Fitting a nanobody to the helical face of an LprI-like protein

The surface this nanobody covers is built from helices, and it mixes acidic side chains with patches of nonpolar ones. It belongs to a lysozyme inhibitor LprI-like N-terminal domain-containing protein from Rhodobacterales. All structures and binding outcomes described here are computational estimates, and none has been measured.

Target sequence: MKRLLAAMLCAFCVPSAVFSDPATECGGSSQVEIGACVAETLERVDLTVDIYLGFAMRAAEALDEITGRSSAVPALDAGQAAWSAYRDAHCDYVGATFGGGSGTAIGVDSCKIKLGRDRAEDLMRYAQ

Starting nanobody: QVQLVESGGGLVQAGGSLRLSCAASRSLLFFLSMGWYRQAPGKQRELVADIRLSRKTNYADSVKGRFTIARDNAKNTAYLQMNSLKPEDTAVYYCNARLSPGRDDSLWGQGTQVTVSS

The two are predicted to dock like this:
Amino acid sequence: MKRLLAAMLCAFCVPSAVFSDPATECGGSSQVEIGACVAETLERVDLTVDIYLGFAMRAAEALDEITGRSSAVPALDAGQAAWSAYRDAHCDYVGATFGGGSGTAIGVDSCKIKLGRDRAEDLMRYAQ
Amino acid sequence: QVQLVESGGGLVQAGGSLRLSCAASRSLLFFLSMGWYRQAPGKQRELVADIRLSRKTNYADSVKGRFTIARDNAKNTAYLQMNSLKPEDTAVYYCNARLSPGRDDSLWGQGTQVTVSS
């Protein structure tokens, strides 16, 4: 009974890696269709990052007020600036690995989606 | 009430540069995005550039490579660096802030005139 319940709980731990390939999630039969879907997905992911960052900033402001320190807000702001620059630079590198081939734009946008989803998850933990 | 105040406009010769500033009376951390729109006489107001809270930037095709938007959250100020100015850049430039994704959730400054002479 207890061992079966524990095994059933582990069986419901679906790995999130299944959701890490934006081009596959989009489906579609052509690069034009996939490219449009991936670009729209990136816009939604970027909006999610903006919203969760806003909540995290509100929490950081409240913390600095309570502690009397000017530390959480500047650190979150600097971290976001660095993350944004890193995502752009890394996904430019990912684009370069296509060697000028077709699918470069989809590859760049998919890279940005993956990193944006990771960032949104991180920010959600601090959006209290 | 939140206010946006533009500065840095003026008259400049073609090929010159100007830097617009938009100071907010409240923390920029309350806005999803900050940016500039422009309107020339007889034309519709058009997006020039914006920068989101996440630092994602967006530029009109006509200004890409010449204009750079930035935000300084510590100073509650956004900046538009305008280089290689052309006579067609002549317009009133309006600072804009968006509080949420909805269209009706925007705040506007009073505008600053930019005039580029040939």
């Amino acid at each position: 009974m207890k061992r079966l319940l524990a095994a059933m709980l582990c069986a419901f731990c679906v790995p999130s890696a299944v959701f890490s390939d934006p081009a596959t999630e989009c489906g579609g039969s052509s690069q034009v269709e996939i490219g449009a879907c991936v670009a729209e997905t990136l816009e939604r992911v970027d909006l999610t990052v903006d919203i969760y960052l806003g909540f995290a900033m509100r929490a950081a402001e409240a913390l600095d007020e309570i502690t009397g320190r000017s530390s959480a807000v500047p650190a979150l702001d600097a971290g976001q600036a660095a993350w944004s620059a890193y995502r752009d630079a890394h996904c430019d590198y990912v684009g370069a690995t296509f060697g000028g081939g077709s699918g470069t734009a989809i590859g760049v946008d998919s890279c940005k989606i993956k990193l944006g989803r990771d960032r949104a998850e991180d920010l959600m933990r601090y959006a209290q | 009430q939140v206010q946006l105040v533009e500065s840095g406009g003026g008259l400049v010769q073609a090929g010159g540069s100007l830097r617009l500033s938009c100071a907010a009376s409240r923390s920029l951390l309350f806005f999803l995005s900050m940016g500039w729109y422009r309107q020339a006489p007889g034309k519709q107001r058009e997006l020039v550039a914006d920068i989101r809270l996440s630092r994602k930037t967006n530029y009109a095709d006509s200004v890409k490579g010449r204009f750079t938007i930035a935000r300084d959250n510590a100073k509650n100020t956004a900046y538009l660096q305008m280089n290689s100015l052309k006579p067609e850049d002549t317009a009133v430039y309006y600072c804009n802030a968006r509080l949420s994704p909805g269209r009706d959730d925007s705040l506007w400054g009073q505008g600053t005139q930019v005039t580029v002479s040939s």

Residues are numbered sequentially along each chain, without an antibody numbering scheme. In the starting model, the binder's CDR1 loop sets Leu29, Phe30 and Leu32 against target Met57, Arg58 and Asp50, respectively. In CDR2, Arg52, Arg55 and Lys56 form salt bridges with target carboxylates, Ser54 hydrogen bonds to target Asp50 and Gln80, and Leu53 meets a target residue that also happens to be Leu53. Framework Asn73 reaches target Asp77, and Pro101 in CDR3 touches target Leu47.

Each round makes one or more replacements in the parent sequence, the best design so far, and compares the variant with it.

The first round makes L53H. Relative to the parent sequence, it greatly weakens the predicted association with the target. The binder's leucine rests against target Leu53, whereas the histidine variant cannot be placed reliably. A polar, flat imidazole is probably a poor substitute in a contact between aliphatic side chains. The parent sequence stays.

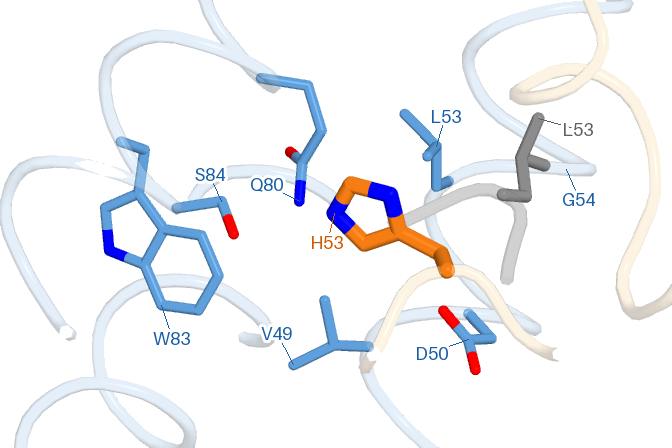
L53H near target Asp50, Leu53 and Gln80, with the old side chain gray, the new one orange and target residues blue. In every panel, a dashed line is a polar contact in that particular model; the text follows the consensus of the predictions, so the two can differ.

Round 2 combines F30Y and L32F in CDR1. Per the model, the pair probably boosts affinity. Phe30 lies against target Arg58, and the hydroxyl of Tyr30 adds a hydrogen bond to target Glu61. Leu32 touches target Asp50, while the broader Phe32 covers Leu47 as well. Binder Ser54 also settles against Asp50. Either replacement could account for the gain, and both enter the parent sequence.

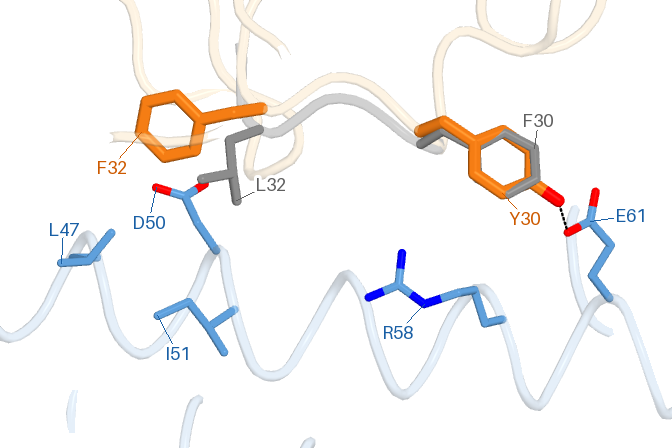
F30Y and L32F with target Leu47, Asp50, Arg58 and Glu61.

Round 3 pairs R52K with R55T, which are predicted to leave the nanobody a much poorer binder than the parent sequence. Arg52 forms a salt bridge with target Asp50, and Arg55 with target Asp77. Lysine keeps the charge but lacks the broad guanidinium group, and threonine gives up both charge and reach. No dependable complex emerges to show which loss matters more, and both arginines stay.

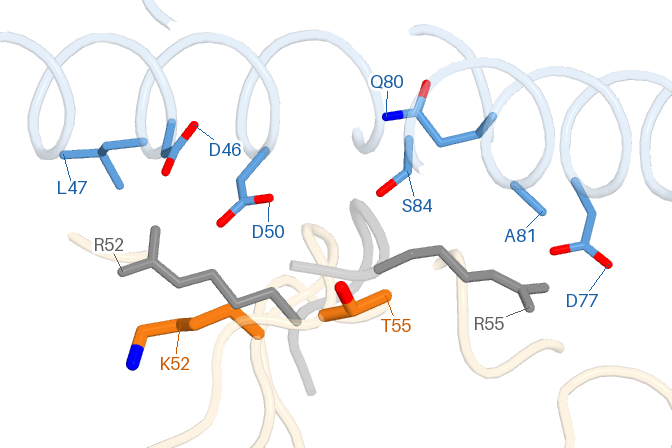
R52K and R55T with target Asp46, Asp50, Asp77 and Ala81.

Round 4 brings together Y30F, L53Y and R55N. If tested, this variant is expected to come out far behind the parent sequence. It removes the hydroxyl that bonds to target Glu61, puts a large ring beside target Leu53, and withdraws the charge that pairs with target Asp77. Its position on the target is uncertain and the effects cannot be separated. None of the replacements is kept.

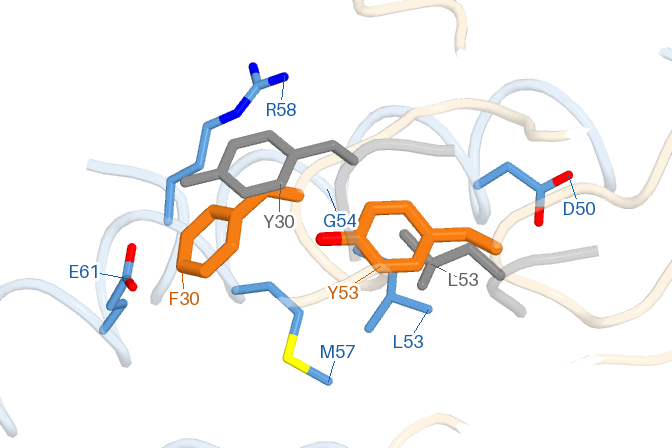
Y30F and L53Y with target Leu53, Met57, Arg58 and Glu61.

Round 5 tries L53Y with S54I. The computed outcome is a loss of binding. Tyr53 still meets target Leu53 and extends to target Gly54. Ile54 lies along target Asp46, Val49 and Asp50, but it cannot make serine's side-chain hydrogen bond to Asp50, and the backbone bond to Gln80 gives way to one with Ser84. Binder Arg52 also loses its close fit against Asp50. The added bulk may not repay the disturbed polar contacts, and the parent sequence stands.

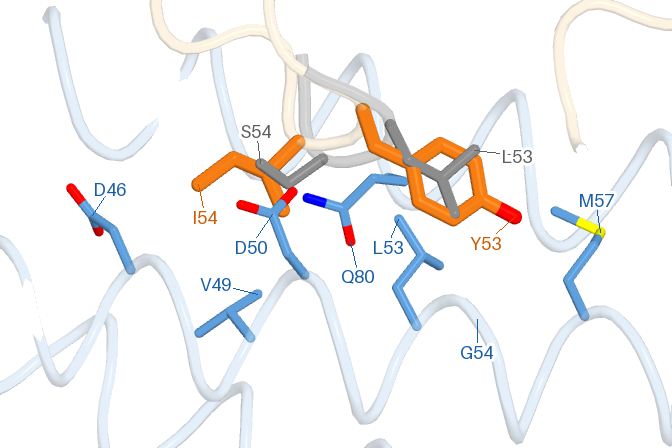
L53Y and S54I with target Asp46, Val49, Asp50, Leu53 and Gly54.

Round 6 makes L29I in CDR1. Carrying it, the binder is predicted to attach more firmly. Leucine touches target Met57, and isoleucine keeps that contact while also reaching target Glu61, although binder Ser54 sits less snugly against target Asp50. The two side chains are isomers, so the benefit presumably comes from shape, with the branch nearer the backbone fitting this part of the helix better. Ile29 joins the parent sequence.

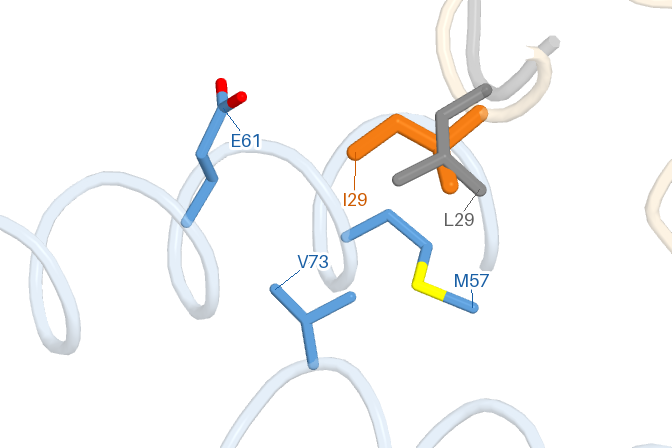
L29I with target Met57, Glu61 and Val73.

Round 7 introduces R55Y in CDR2 with L99K and D104G in CDR3. Relative to the parent sequence, they strengthen the modelled association. Arg55 pairs with target Asp77 and touches Ala81 and Ser84. Tyr55 trades the salt bridge for a hydrogen bond to the same aspartate and lays its ring across Asp77, Gln80 and Ala81. Positions 99 and 104 make no lasting contact before or after, though an indirect effect is possible, since both changes make the binder more positive beside an acidic surface. This round cannot divide the credit, and all three replacements are carried forward.

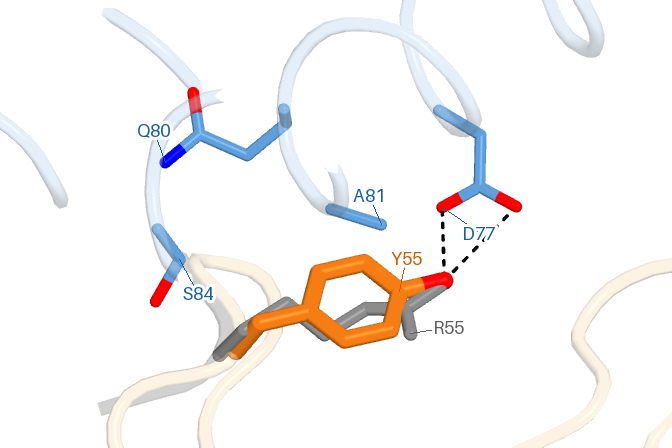
R55Y with target Asp77, Gln80, Ala81 and Ser84.

Round 8 couples R52D with S54T. Per the model, they probably lower affinity sharply, and no convincing bound arrangement is found. Arg52 bridges to target Glu43 and Asp50, so an aspartate here would face charges like its own. Threonine keeps the hydroxyl with which Ser54 bonds to Asp50, but adds a methyl group. Repulsion is a plausible cause, although crowding may contribute. Both are discarded.

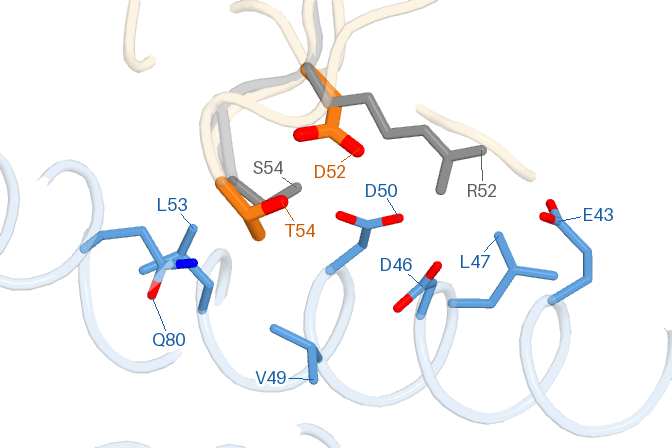
R52D and S54T laid onto the earlier design's pose, with target Glu43, Asp46, Asp50 and Gln80.

Round 9 makes the reversion Y55R. Against the parent sequence, it is predicted to give a poorer binder. Arginine restores the salt bridge to target Asp77 and touches Ala81 and Ser84, but the ring's contact with Gln80 goes, as does that between binder Ile29 and target Glu61. Because the CDR3 replacements remain in place, this comparison shows that the model prefers tyrosine in its own right, even next to a carboxylate. Tyr55 stays.

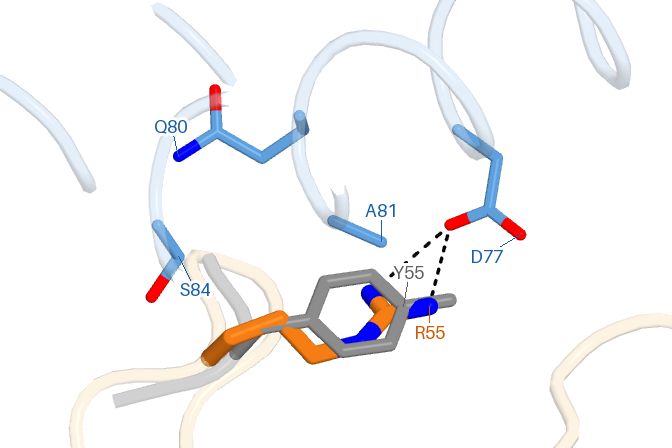
Y55R with target Asp77, Gln80, Ala81 and Ser84.

Round 10 makes Y55A. If tested, it is predicted to finish well behind the parent sequence. Alanine only grazes target Gln80, Ala81 and Ser84, and the hydrogen bond to Asp77 disappears. A closer fit of binder Arg52 against target Asp50 does not compensate. A methyl group seems too small to cover this patch, and the replacement is dropped.

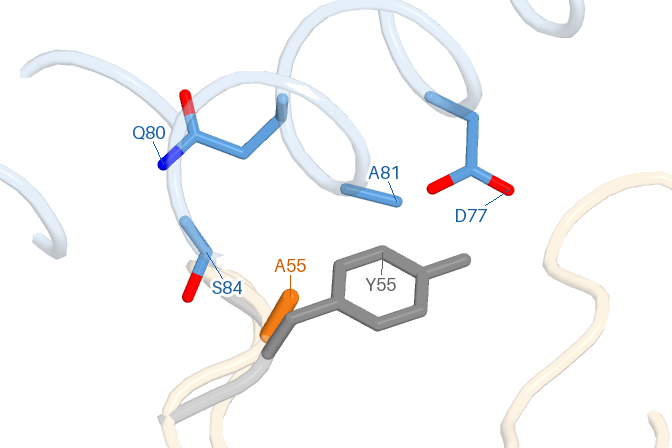
Y55A with target Asp77, Gln80, Ala81 and Ser84.

Round 11 combines F32Y, S54D and Y55K. The predicted outcome is a large loss of binding, with no trustworthy placement on the target. Tyr32 adds a hydroxyl to the ring that covers target Leu47, Asp54 puts a negative charge where serine bonds to target Asp50, and Lys55 removes the ring lying over target Gln80 and Ala81. Any of these could be costly, and the parent sequence is unchanged.

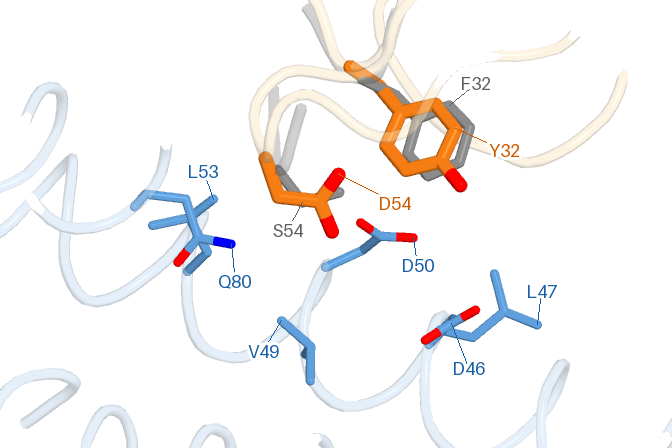
F32Y and S54D laid onto the earlier design's pose, with target Leu47, Asp50 and Gln80.

Round 12 makes R52Q. With this replacement, the binder is expected to attach less firmly. Glutamine still touches target Asp50 but, being neutral, cannot form arginine's salt bridges to Glu43 and Asp50. Binder Lys56 also loses its bridge to Glu43, and Ile29 its contact with target Glu61. The result suggests that positive charge matters at position 52, and the arginine is retained.

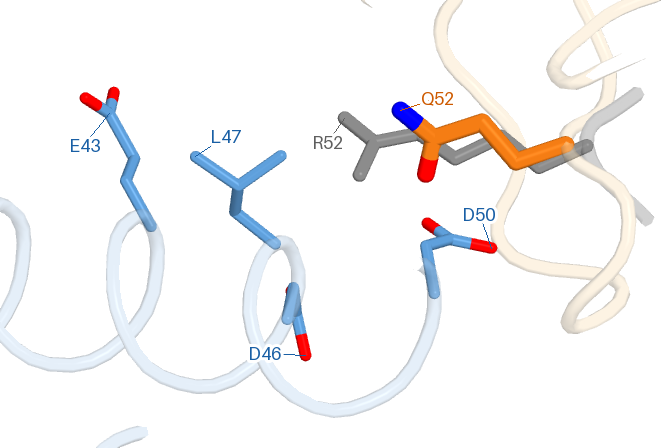
R52Q with target Glu43, Asp46, Leu47 and Asp50.

Round 13 makes P101T in CDR3. Relative to the parent sequence, it weakens the computed association. Proline rests on target Leu47, whereas threonine hydrogen bonds to target Asp50 and touches Asp46, Val49 and Trp83. These contacts belong to a different orientation of the binder, so they are not simply additions to the old interface. Proline's rigid ring may help hold the loop in shape, and it stays.

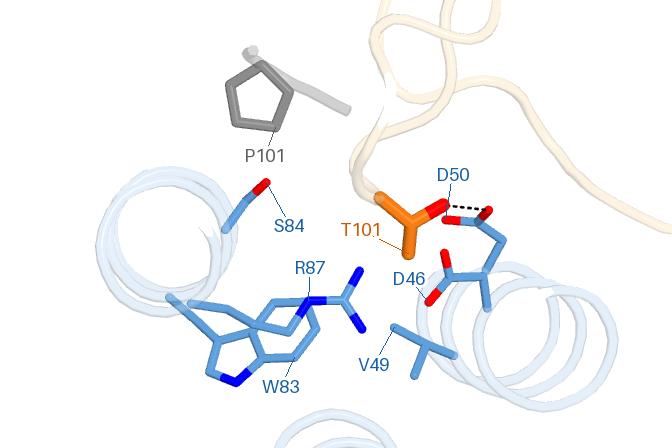
P101T with the old binder laid onto the new pose, near target Asp46, Val49, Asp50 and Trp83.

Round 14 pairs L53F with Y55A. Per the model, affinity probably falls steeply, and the binding geometry is left unresolved. Phenylalanine enlarges the side chain facing target Leu53, while alanine strips away the ring and hydroxyl that engage target Asp77. Y55A is already very costly alone, so this round says little about Phe53 except that it offers no rescue. Neither is adopted.

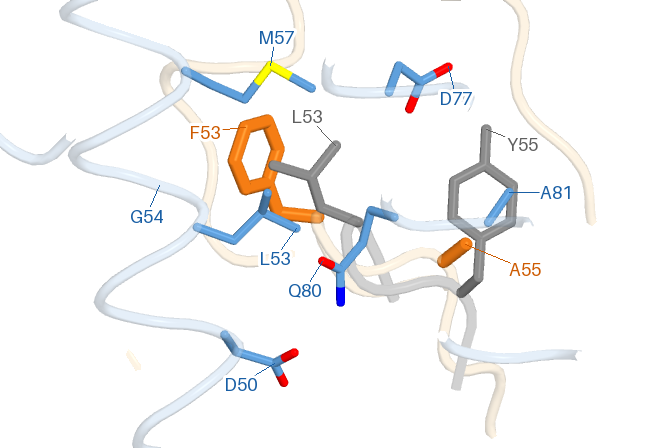
L53F and Y55A with target Leu53, Asp77, Gln80 and Ala81.

Round 15 makes F32V, which is predicted to leave a poorer binder than the parent sequence. Phenylalanine spans target Leu47 and Asp50, but valine keeps no consistent contact with the target. Both are hydrophobic, so the difference most likely lies in reach. Phe32 remains.

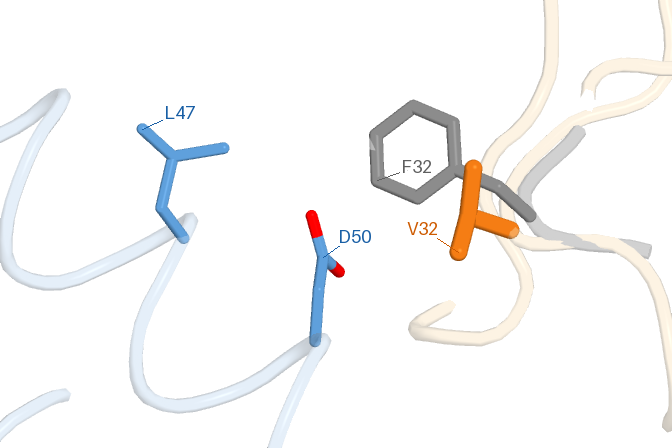
F32V with target Leu47 and Asp50.

Round 16 makes Y55F. If tested, it is expected to trail the parent sequence. The ring still lies over target Gln80 and Ala81, but it no longer bonds to or touches Asp77. Binder Arg52 and Ser54 gain contact with target Asp50 without making up the difference. Since only a hydroxyl has been removed, its hydrogen bond appears to be part of tyrosine's advantage. Tyr55 is kept.

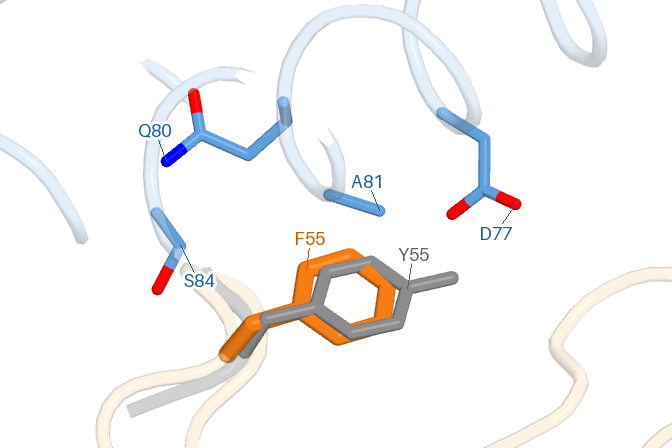
Y55F with target Asp77, Gln80, Ala81 and Ser84.

Round 17 makes Y55G. The modelled outcome is a severe loss of binding, and the binder cannot be positioned with any certainty. Glycine offers no side chain to target Asp77, Gln80 or Ala81 and may also loosen CDR2. The replacement is rejected.

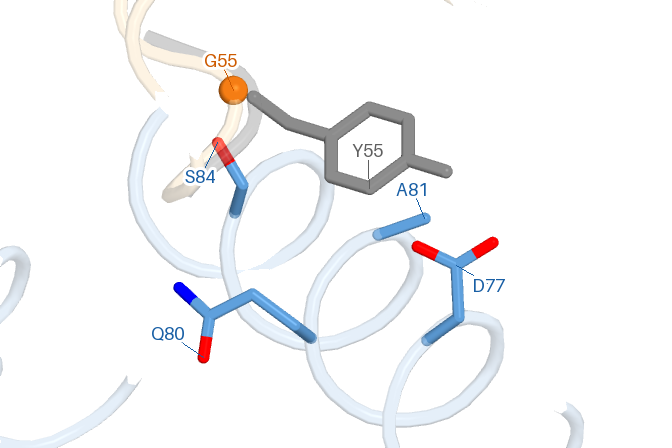
Y55G with target Asp77, Gln80, Ala81 and Ser84.

The best design overall is the one from round 7, carrying L29I, F30Y, L32F, R55Y, L99K and D104G. It is predicted to bind far better than the starting nanobody, and its interface is modelled with confidence.

Final nanobody: QVQLVESGGGLVQAGGSLRLSCAASRSLIYFFSMGWYRQAPGKQRELVADIRLSYKTNYADSVKGRFTIARDNAKNTAYLQMNSLKPEDTAVYYCNARKSPGRGDSLWGQGTQVTVSS

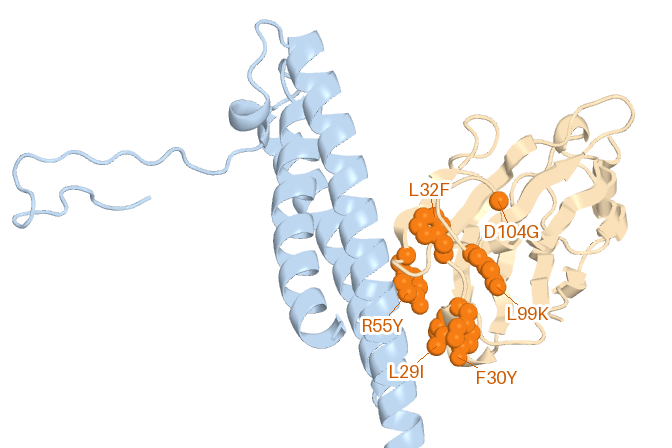
The whole final complex, with the target pale blue, the binder pale orange and the side chains that differ from the start as orange spheres.

The predictions favor a binder that meets the target's acidic cluster with positive charge and a small hydrogen-bond donor. Arg52 pairs with target Glu43 and Asp50, Lys56 with Glu43 and Asp46, and Ser54 bonds to Asp50. At position 55 they favor tyrosine, whose ring covers target Gln80 and Ala81 while its hydroxyl reaches Asp77. Arginine and phenylalanine each seem to do only part of that job. In CDR1, the preferred set is Ile29 against target Met57 and Glu61, Tyr30 against Arg58 and bonded to Glu61, and Phe32 spanning Leu47 and Asp50. Binder Leu53 and Pro101 supply compact nonpolar contacts with target Leu53 and Leu47, respectively. The roles of Lys56 and of Asn73, which bonds to target Asp77, rest on the modelled structure alone, and Lys99 and Gly104 have no demonstrated benefit of their own.

The predictions argue against shrinking the side chains at positions 32 and 55, removing the charge at 52, placing histidine at 53, or exchanging Pro101 for threonine. Larger rings at 53, bulkier side chains at 54 and acidic residues facing Asp50 also look unpromising, although these appear only in combination with other replacements.